Scientist: A proline on a short loop of single-stranded DNA-binding protein from Pseudomonadota marks the site for this antibody Fv.

The target sequence is: MSLNEAKLIGHVGRDPETRYLPSGDAVVNFSVATTDKWRDKTTNEQREATEWHRVTAFGKLAEIIDKHVRKGTQVYVSGKIVTRKWTDQSGVEKYSTEIKADTLQMLGGKPAGAEDGESYSRTKPADQPAPSSLAAMDDDIPF

The starting design is: VH: QVQLQESGPGLVKPSETLSLTCTVSGFSPGIYLDHWVRQAPGKGLEWLGVIYRDGTTYYNTPFTSRLTISVDTSKNQFSLKLSSVTAADTAVYYCARYPPLKAPHWGQGTLVTVSS VL: EIVLTQSPDFQSVTPKEKVTITCRASQGVFELLHWYQQKPDQSPKLLIKHATELVSGIPSRFSGSGSGTDFTLTINSLEAEDAATYYCQQFSDTISTFGQGTKLEIK

Backbone model:
Amino acid sequence: MSLNEAKLIGHVGRDPETRYLPSGDAVVNFSVATTDKWRDKTTNEQREATEWHRVTAFGKLAEIIDKHVRKGTQVYVSGKIVTRKWTDQSGVEKYSTEIKADTLQMLGGKPAGAEDGESYSRTKPADQPAPSSLAAMDDDIPF
Amino acid sequence: QVQLQESGPGLVKPSETLSLTCTVSGFSPGIYLDHWVRQAPGKGLEWLGVIYRDGTTYYNTPFTSRLTISVDTSKNQFSLKLSSVTAADTAVYYCARYPPLKAPHWGQGTLVTVSS
Amino acid sequence: EIVLTQSPDFQSVTPKEKVTITCRASQGVFELLHWYQQKPDQSPKLLIKHATELVSGIPSRFSGSGSGTDFTLTINSLEAEDAATYYCQQFSDTISTFGQGTKLEIK
Repeated sequence: MSLNEAKLIGHVGRDPETRYLPSGDAVVNFSVATTDKWRDKTTNEQREATEWHRVTAFGKLAEIIDKHVRKGTQVYVSGKIVTRKWTDQSGVEKYSTEIKADTLQMLGGKPAGAEDGESYSRTKPADQPAPSSLAAMDDDIPF
Repeated sequence: QVQLQESGPGLVKPSETLSLTCTVSGFSPGIYLDHWVRQAPGKGLEWLGVIYRDGTTYYNTPFTSRLTISVDTSKNQFSLKLSSVTAADTAVYYCARYPPLKAPHWGQGTLVTVSS
Repeated sequence: EIVLTQSPDFQSVTPKEKVTITCRASQGVFELLHWYQQKPDQSPKLLIKHATELVSGIPSRFSGSGSGTDFTLTINSLEAEDAATYYCQQFSDTISTFGQGTKLEIK
């Protein structure tokens, strides 16, 4: 018996991209940033490191994500670590490590500006962008 | 309720174009994907390609140069054209519609023979 | 292209036996794999969707298991009407593929 499990709490880096598989099932791809912060003991400077995680969801969960998750949304994701092989335009084999989401929960402070009530359904106007740090990170997303 | 029927010539000469139409009766709510699949006599199922409601197509690799799938939403039809056929293209051709979360709907299949 | 390899190609089985058919994918397809039954001169019929989900109206003697690259279709207590050819099909990306088929004959 083995265990394959990943759990993340982080912020979505770009609006999720949704497409439909030939079976008609929805699939969505997005990235989640997790940021560690600490104080460098030598220089006394605040340091941070951001890891980007490629997340894929299918079916009903994908439809929920498509409808409610945007750039900057804070999410909890639980799923399995998978590696997919693909071939780029030059014919070179590449490998992508992804998290296949089993569950996702949107956490408080979802799209910027959505603070009234407990659900997105109460937020009518266009939401504000994610925290400013995500805008700076768009150029650094490796996907 | 939803029913699919393939139609077209049962005999095609080598080097010509095989042309089939799938007519769908009944309403298909929501998103659905339309497929062509074939089966040579005594052989297994071979996926040919899929067309989306917006006209986007994906074809199985061996067929990318010869296959065209198209849709006519006003007639609730989608079509297959396979150019430069040989005897190896003799098969029963099936059309299928895949709605999400439900079993796909298949046509009965139509035999197309490629022969002089 | 994702190749699906079924095993066995052919099996002759006695009614009431448990039958196991396997499908191995050349790369991971998650749970995006369907199982079909095809009887002579008929269109394929979906039995199991998403590797494990029994389709409404299909007898409970059919079950599916697996994820990633290794999948199994199981028929518990085979019935005479289960004589057919069985196919797996994957939908993990833009191009779909079928396995080569497994023919079951009943004795």

How do they meet?

Colleague: That proline, target Pro22, lies against heavy-chain Leu33 and His35 and light-chain Phe91. The light chain also covers a strand surface around target Phe58. Numbering runs sequentially along each chain. All structures and binding outcomes here are computed predictions, not measurements.

Scientist: Light-chain Leu32 in CDR-L1 rests on target Leu21 and Phe58. What does Leu32Met do?

Colleague: It ranks higher and becomes the template, the design on which further mutations are made and against which they are compared. Methionine keeps both contacts, and heavy-chain Val50 now meets target Pro22. The flexible side chain probably fits this hydrophobic patch more comfortably.

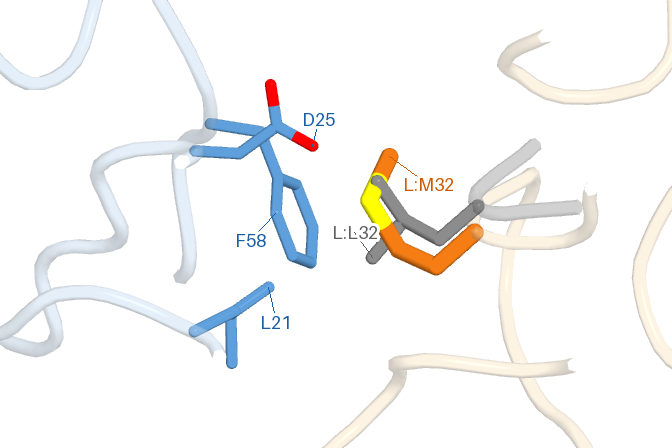
Light-chain Leu32Met is shown with the old side chain gray, the new one orange, and target Leu21, Asp25 and Phe58 blue. Here and below, any dashes link polar atoms that lie close in one sampled model; the description keeps to bonds found in a majority of the models.

Scientist: And light-chain Met32Ala, at that same patch?

Colleague: It is predicted to bind far worse. Alanine holds no stable contact with the target and is presumably too short to cover the patch. A couple of new heavy-chain contacts do not compensate.

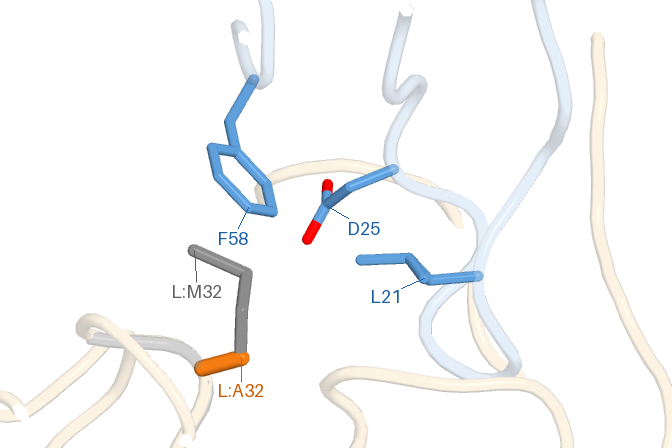
Light-chain Met32Ala is shown with target Leu21, Asp25 and Phe58.

Scientist: Heavy-chain Tyr52 in CDR-H2 lies against target Tyr20 and hydrogen-bonds to its backbone. How does Tyr52Met fare?

Colleague: It ranks far lower. No reliable pose emerges, so its contacts are unknown, but losing both the ring and the hydroxyl is a plausible cause.

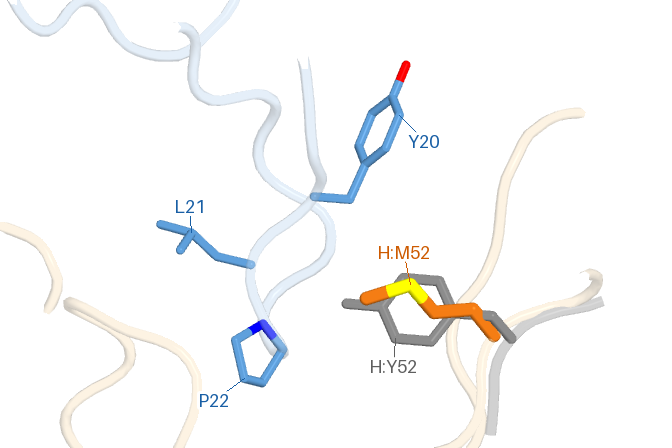
Heavy-chain Tyr52Met is shown with target Tyr20, Leu21 and Pro22.

Scientist: What about light-chain Phe91Leu in CDR-L3, where the ring touches target Pro22 and Ser23?

Colleague: The modelled interaction gets weaker. Leucine touches both residues too, but packing is lost between heavy-chain Val50 and target Pro22, and between light-chain His50 and target Asp25. In this template, the smaller side chain may shift how the loop sits.

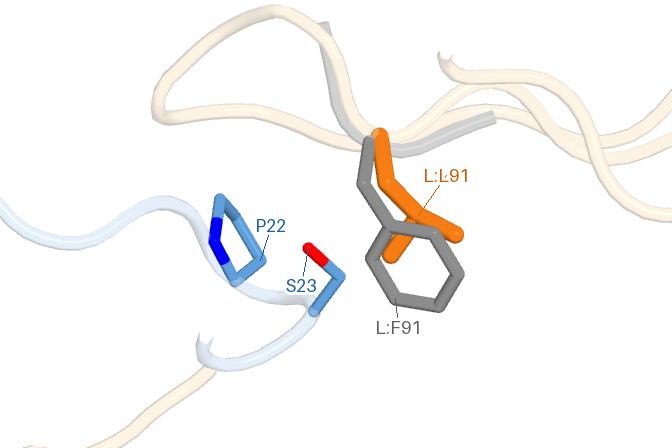
Light-chain Phe91Leu is shown with target Pro22 and Ser23.

Scientist: Light-chain Glu31 in CDR-L1 forms a salt bridge with target Lys100. What happens with Glu31Phe?

Colleague: The predicted effect is negative. The ring leans on target Phe58 and Lys100, which apparently does not make up for the lost charge pair.

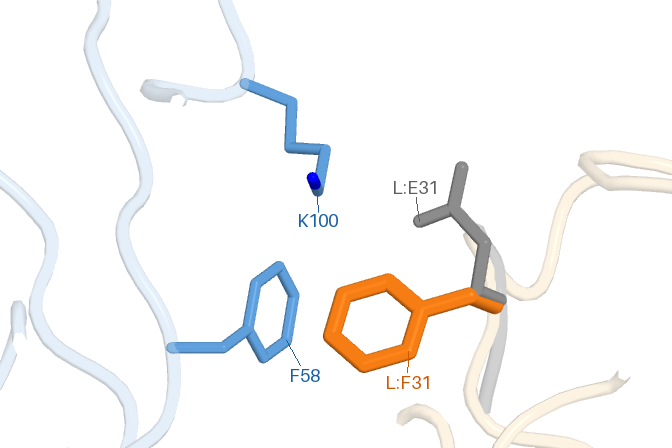
Light-chain Glu31Phe is shown with target Phe58 and Lys100, the old binder overlaid on the new pose.

Scientist: Heavy-chain Pro100 in CDR-H3 sits against target Gly24. And Pro100Ala?

Colleague: It ranks about the same, so the template keeps proline. Alanine only grazes that glycine, suggesting that the proline's packing contributes little.

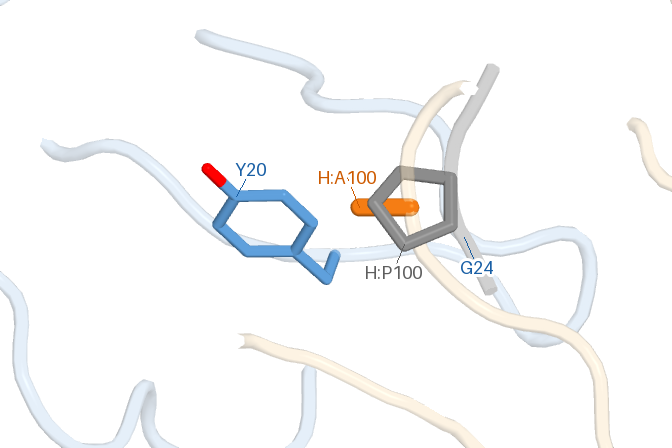
Heavy-chain Pro100Ala is shown with target Tyr20 and Gly24, the old binder overlaid on the new pose.

Scientist: Take heavy-chain Tyr98Trp + light-chain Ser92Gln. The CDR-H3 tyrosine contacts target Ser23, and the CDR-L3 serine just brushes target Leu21.

Colleague: That variant is predicted to bind far worse, and its pose is too uncertain to interpret. Tryptophan might crowd the target loop, but the two mutations' effects cannot be separated.

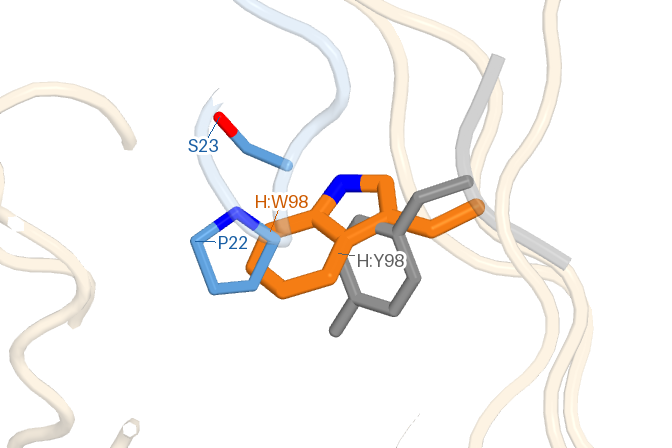
Heavy-chain Tyr98Trp is shown with target Pro22 and Ser23.

Scientist: What of heavy-chain Pro100Ser + light-chain Ser92Phe, replacing the proline on target Gly24 and the serine near target Leu21?

Colleague: The modelled interaction gets stronger, and both mutations enter the template. The new serine touches target Gly24 and hydrogen-bonds to its backbone, while the phenylalanine lies against target Phe58 and Arg84. Light-chain Gln27 now reaches target Trp86 and Thr87, and light-chain Gly28 makes a backbone-to-backbone hydrogen bond with target Lys85. Packing by heavy-chain Val50 and light-chain His50 is lost. Broader coverage of the strands may explain the gain, though this variant alone credits neither mutation.

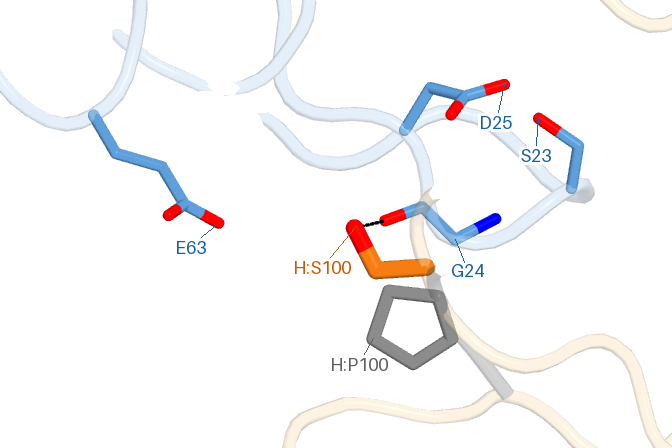
Heavy-chain Pro100Ser is shown with target Ser23, Gly24, Asp25 and Glu63.

Scientist: Light-chain Asp93 in CDR-L3 pairs with target Arg19 in the starting design, but in this template only skims target Pro22. What does Asp93Met give?

Colleague: It ranks lower. Methionine makes just glancing contact with target Pro22 and Asp138, and the contacts do not explain the drop.

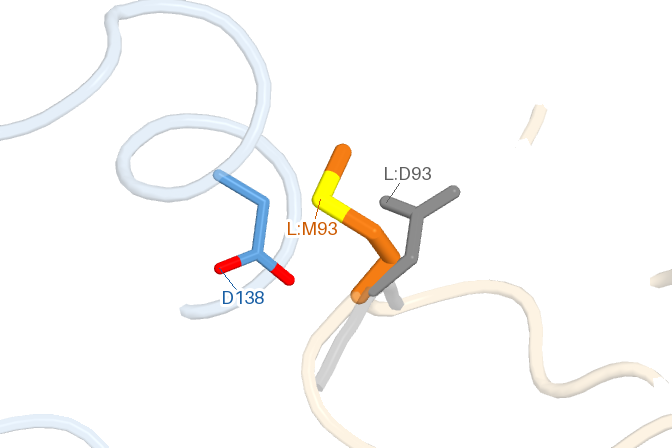
Light-chain Asp93Met is shown with target Asp138, the old binder overlaid on the new pose.

Scientist: Consider heavy-chain Ser100Gly + light-chain Gly28Ser. The serine hydrogen-bonds to target Gly24, and the CDR-L1 glycine's backbone to target Arg84 and Lys85.

Colleague: The predicted effect is strongly negative. Heavy-chain Gly100 bonds to the backbone of target Ser23 instead. Light-chain Ser28 touches target Arg84 but lacks both hydrogen bonds, and neighboring light-chain contacts with target Thr56 and Thr87 disappear. Glycine may permit a CDR-L1 shape that serine disfavors, although either mutation could contribute.

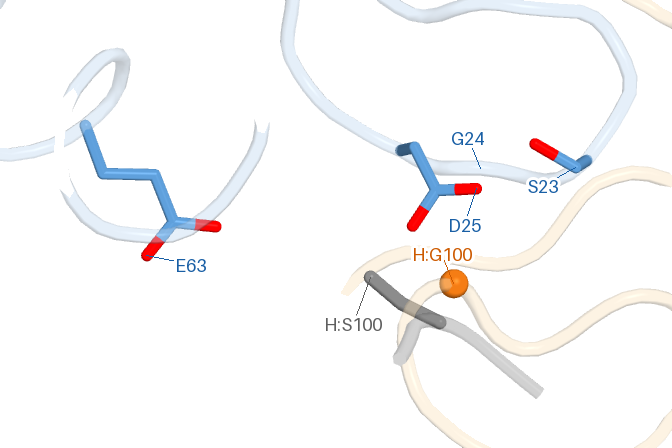
Heavy-chain Ser100Gly is shown with target Ser23, Gly24, Asp25 and Glu63.

Scientist: Light-chain Thr94 in CDR-L3 hardly reaches target Arg19 and Pro22. How about Thr94Asp?

Colleague: It is predicted to bind worse, despite a new salt bridge with that arginine. Perhaps the pairing does not repay the cost of stripping water from the carboxylate.

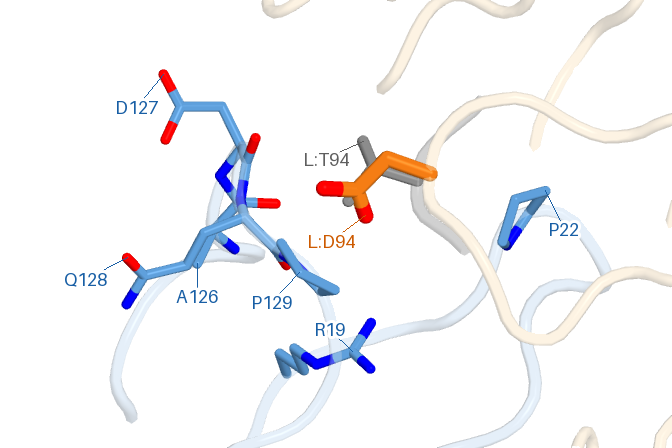
Light-chain Thr94Asp is shown with target Arg19, Pro22 and Ala126 through Pro129.

Scientist: And heavy-chain Tyr98Val alone, where tyrosine meets target Ser23?

Colleague: The modelled interaction gets much weaker. Valine still touches that serine, but light-chain Phe91 loses contact with target Pro22. Tyrosine's particular size and shape probably support the pocket around the loop.

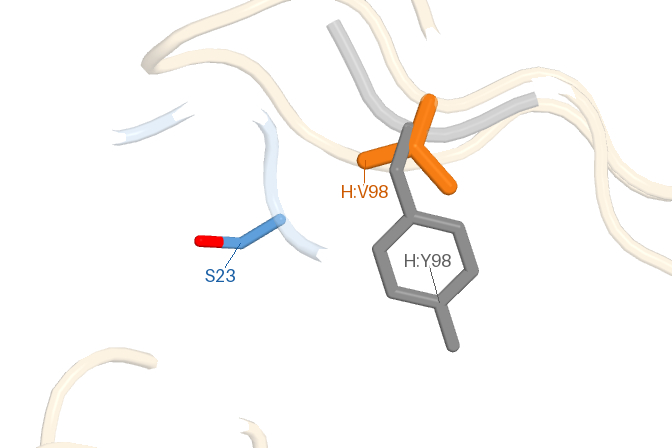
Heavy-chain Tyr98Val is shown with target Ser23, the old binder overlaid on the new pose.

Scientist: What does heavy-chain Ser100Ala do, given the serine's packing and hydrogen bond at target Gly24?

Colleague: The predicted effect is neutral, and serine stays. Alanine keeps the packing without the hydrogen bond, so that bond seems dispensable. Since alanine also matches proline here, light-chain Ser92Phe probably supplies most of the earlier pair's gain.

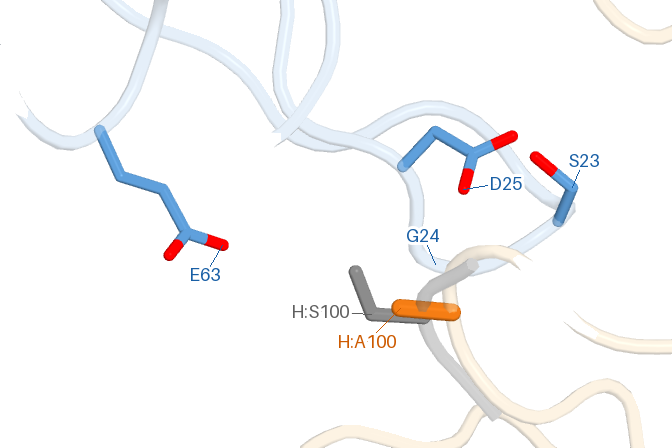
Heavy-chain Ser100Ala is shown with target Ser23, Gly24, Asp25 and Glu63.

Scientist: Light-chain Phe91 still rests on target Pro22 and Ser23. How does Phe91Leu fare in the current template?

Colleague: It is predicted to bind better and is carried forward. Leucine keeps both contacts, and light-chain Met32 gains one with target Asp25. The same mutation ranks lower in the earlier template, so context matters. Possibly the smaller side chain suits a loop that now carries the bulky light-chain Phe92.

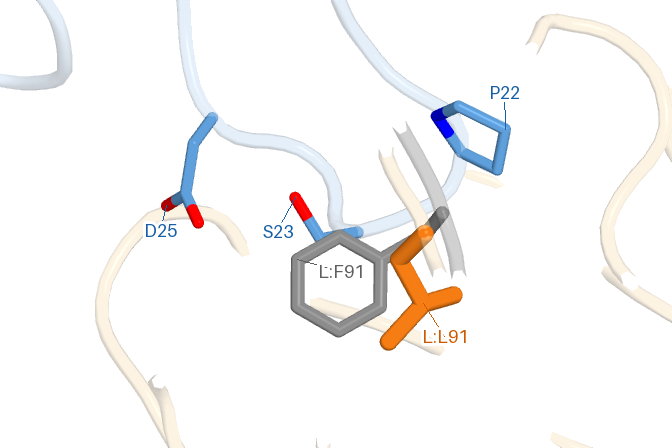
Light-chain Phe91Leu is shown with target Pro22, Ser23 and Asp25.

Scientist: Which design ranks highest overall?

Colleague: That one, combining heavy-chain Pro100Ser with light-chain Leu32Met + Phe91Leu + Ser92Phe. It ranks far higher than the start, and its interface is predicted with confidence.

Its sequence is: VH: QVQLQESGPGLVKPSETLSLTCTVSGFSPGIYLDHWVRQAPGKGLEWLGVIYRDGTTYYNTPFTSRLTISVDTSKNQFSLKLSSVTAADTAVYYCARYPSLKAPHWGQGTLVTVSS VL: EIVLTQSPDFQSVTPKEKVTITCRASQGVFEMLHWYQQKPDQSPKLLIKHATELVSGIPSRFSGSGSGTDFTLTINSLEAEDAATYYCQQLFDTISTFGQGTKLEIK

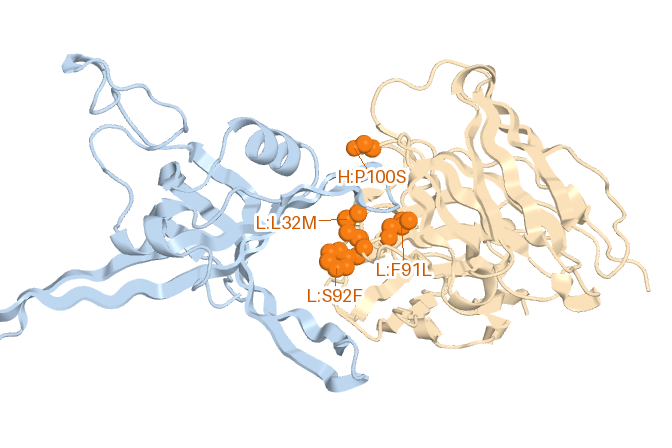
The whole final complex is shown with the target pale blue, the binder pale orange, and side chains that differ from the start as orange spheres.

Scientist: So what does this target want from a binder?

Colleague: The predictions favor enclosing the target's Pro22 loop while covering the strands around its Phe58. At the loop, they favor tyrosines at heavy-chain 52 and 98, alongside heavy-chain Leu33 and His35. Light-chain 91 takes a hydrophobic residue whose best size depends on its surroundings, while heavy-chain 100 accepts proline, alanine or serine.

On the strands, they favor methionine at light-chain 32, phenylalanine at light-chain 92 beside light-chain Phe30, and glutamate at light-chain 31 facing target Lys100. Glycine at light-chain 28 is probably worth keeping for its backbone hydrogen bonds.

They disfavor trimming light-chain 32 to alanine, replacing either tyrosine, or making light-chain 31 or 93 hydrophobic. They also disfavor aspartate at light-chain 94, where an added salt bridge still comes with weaker predicted binding.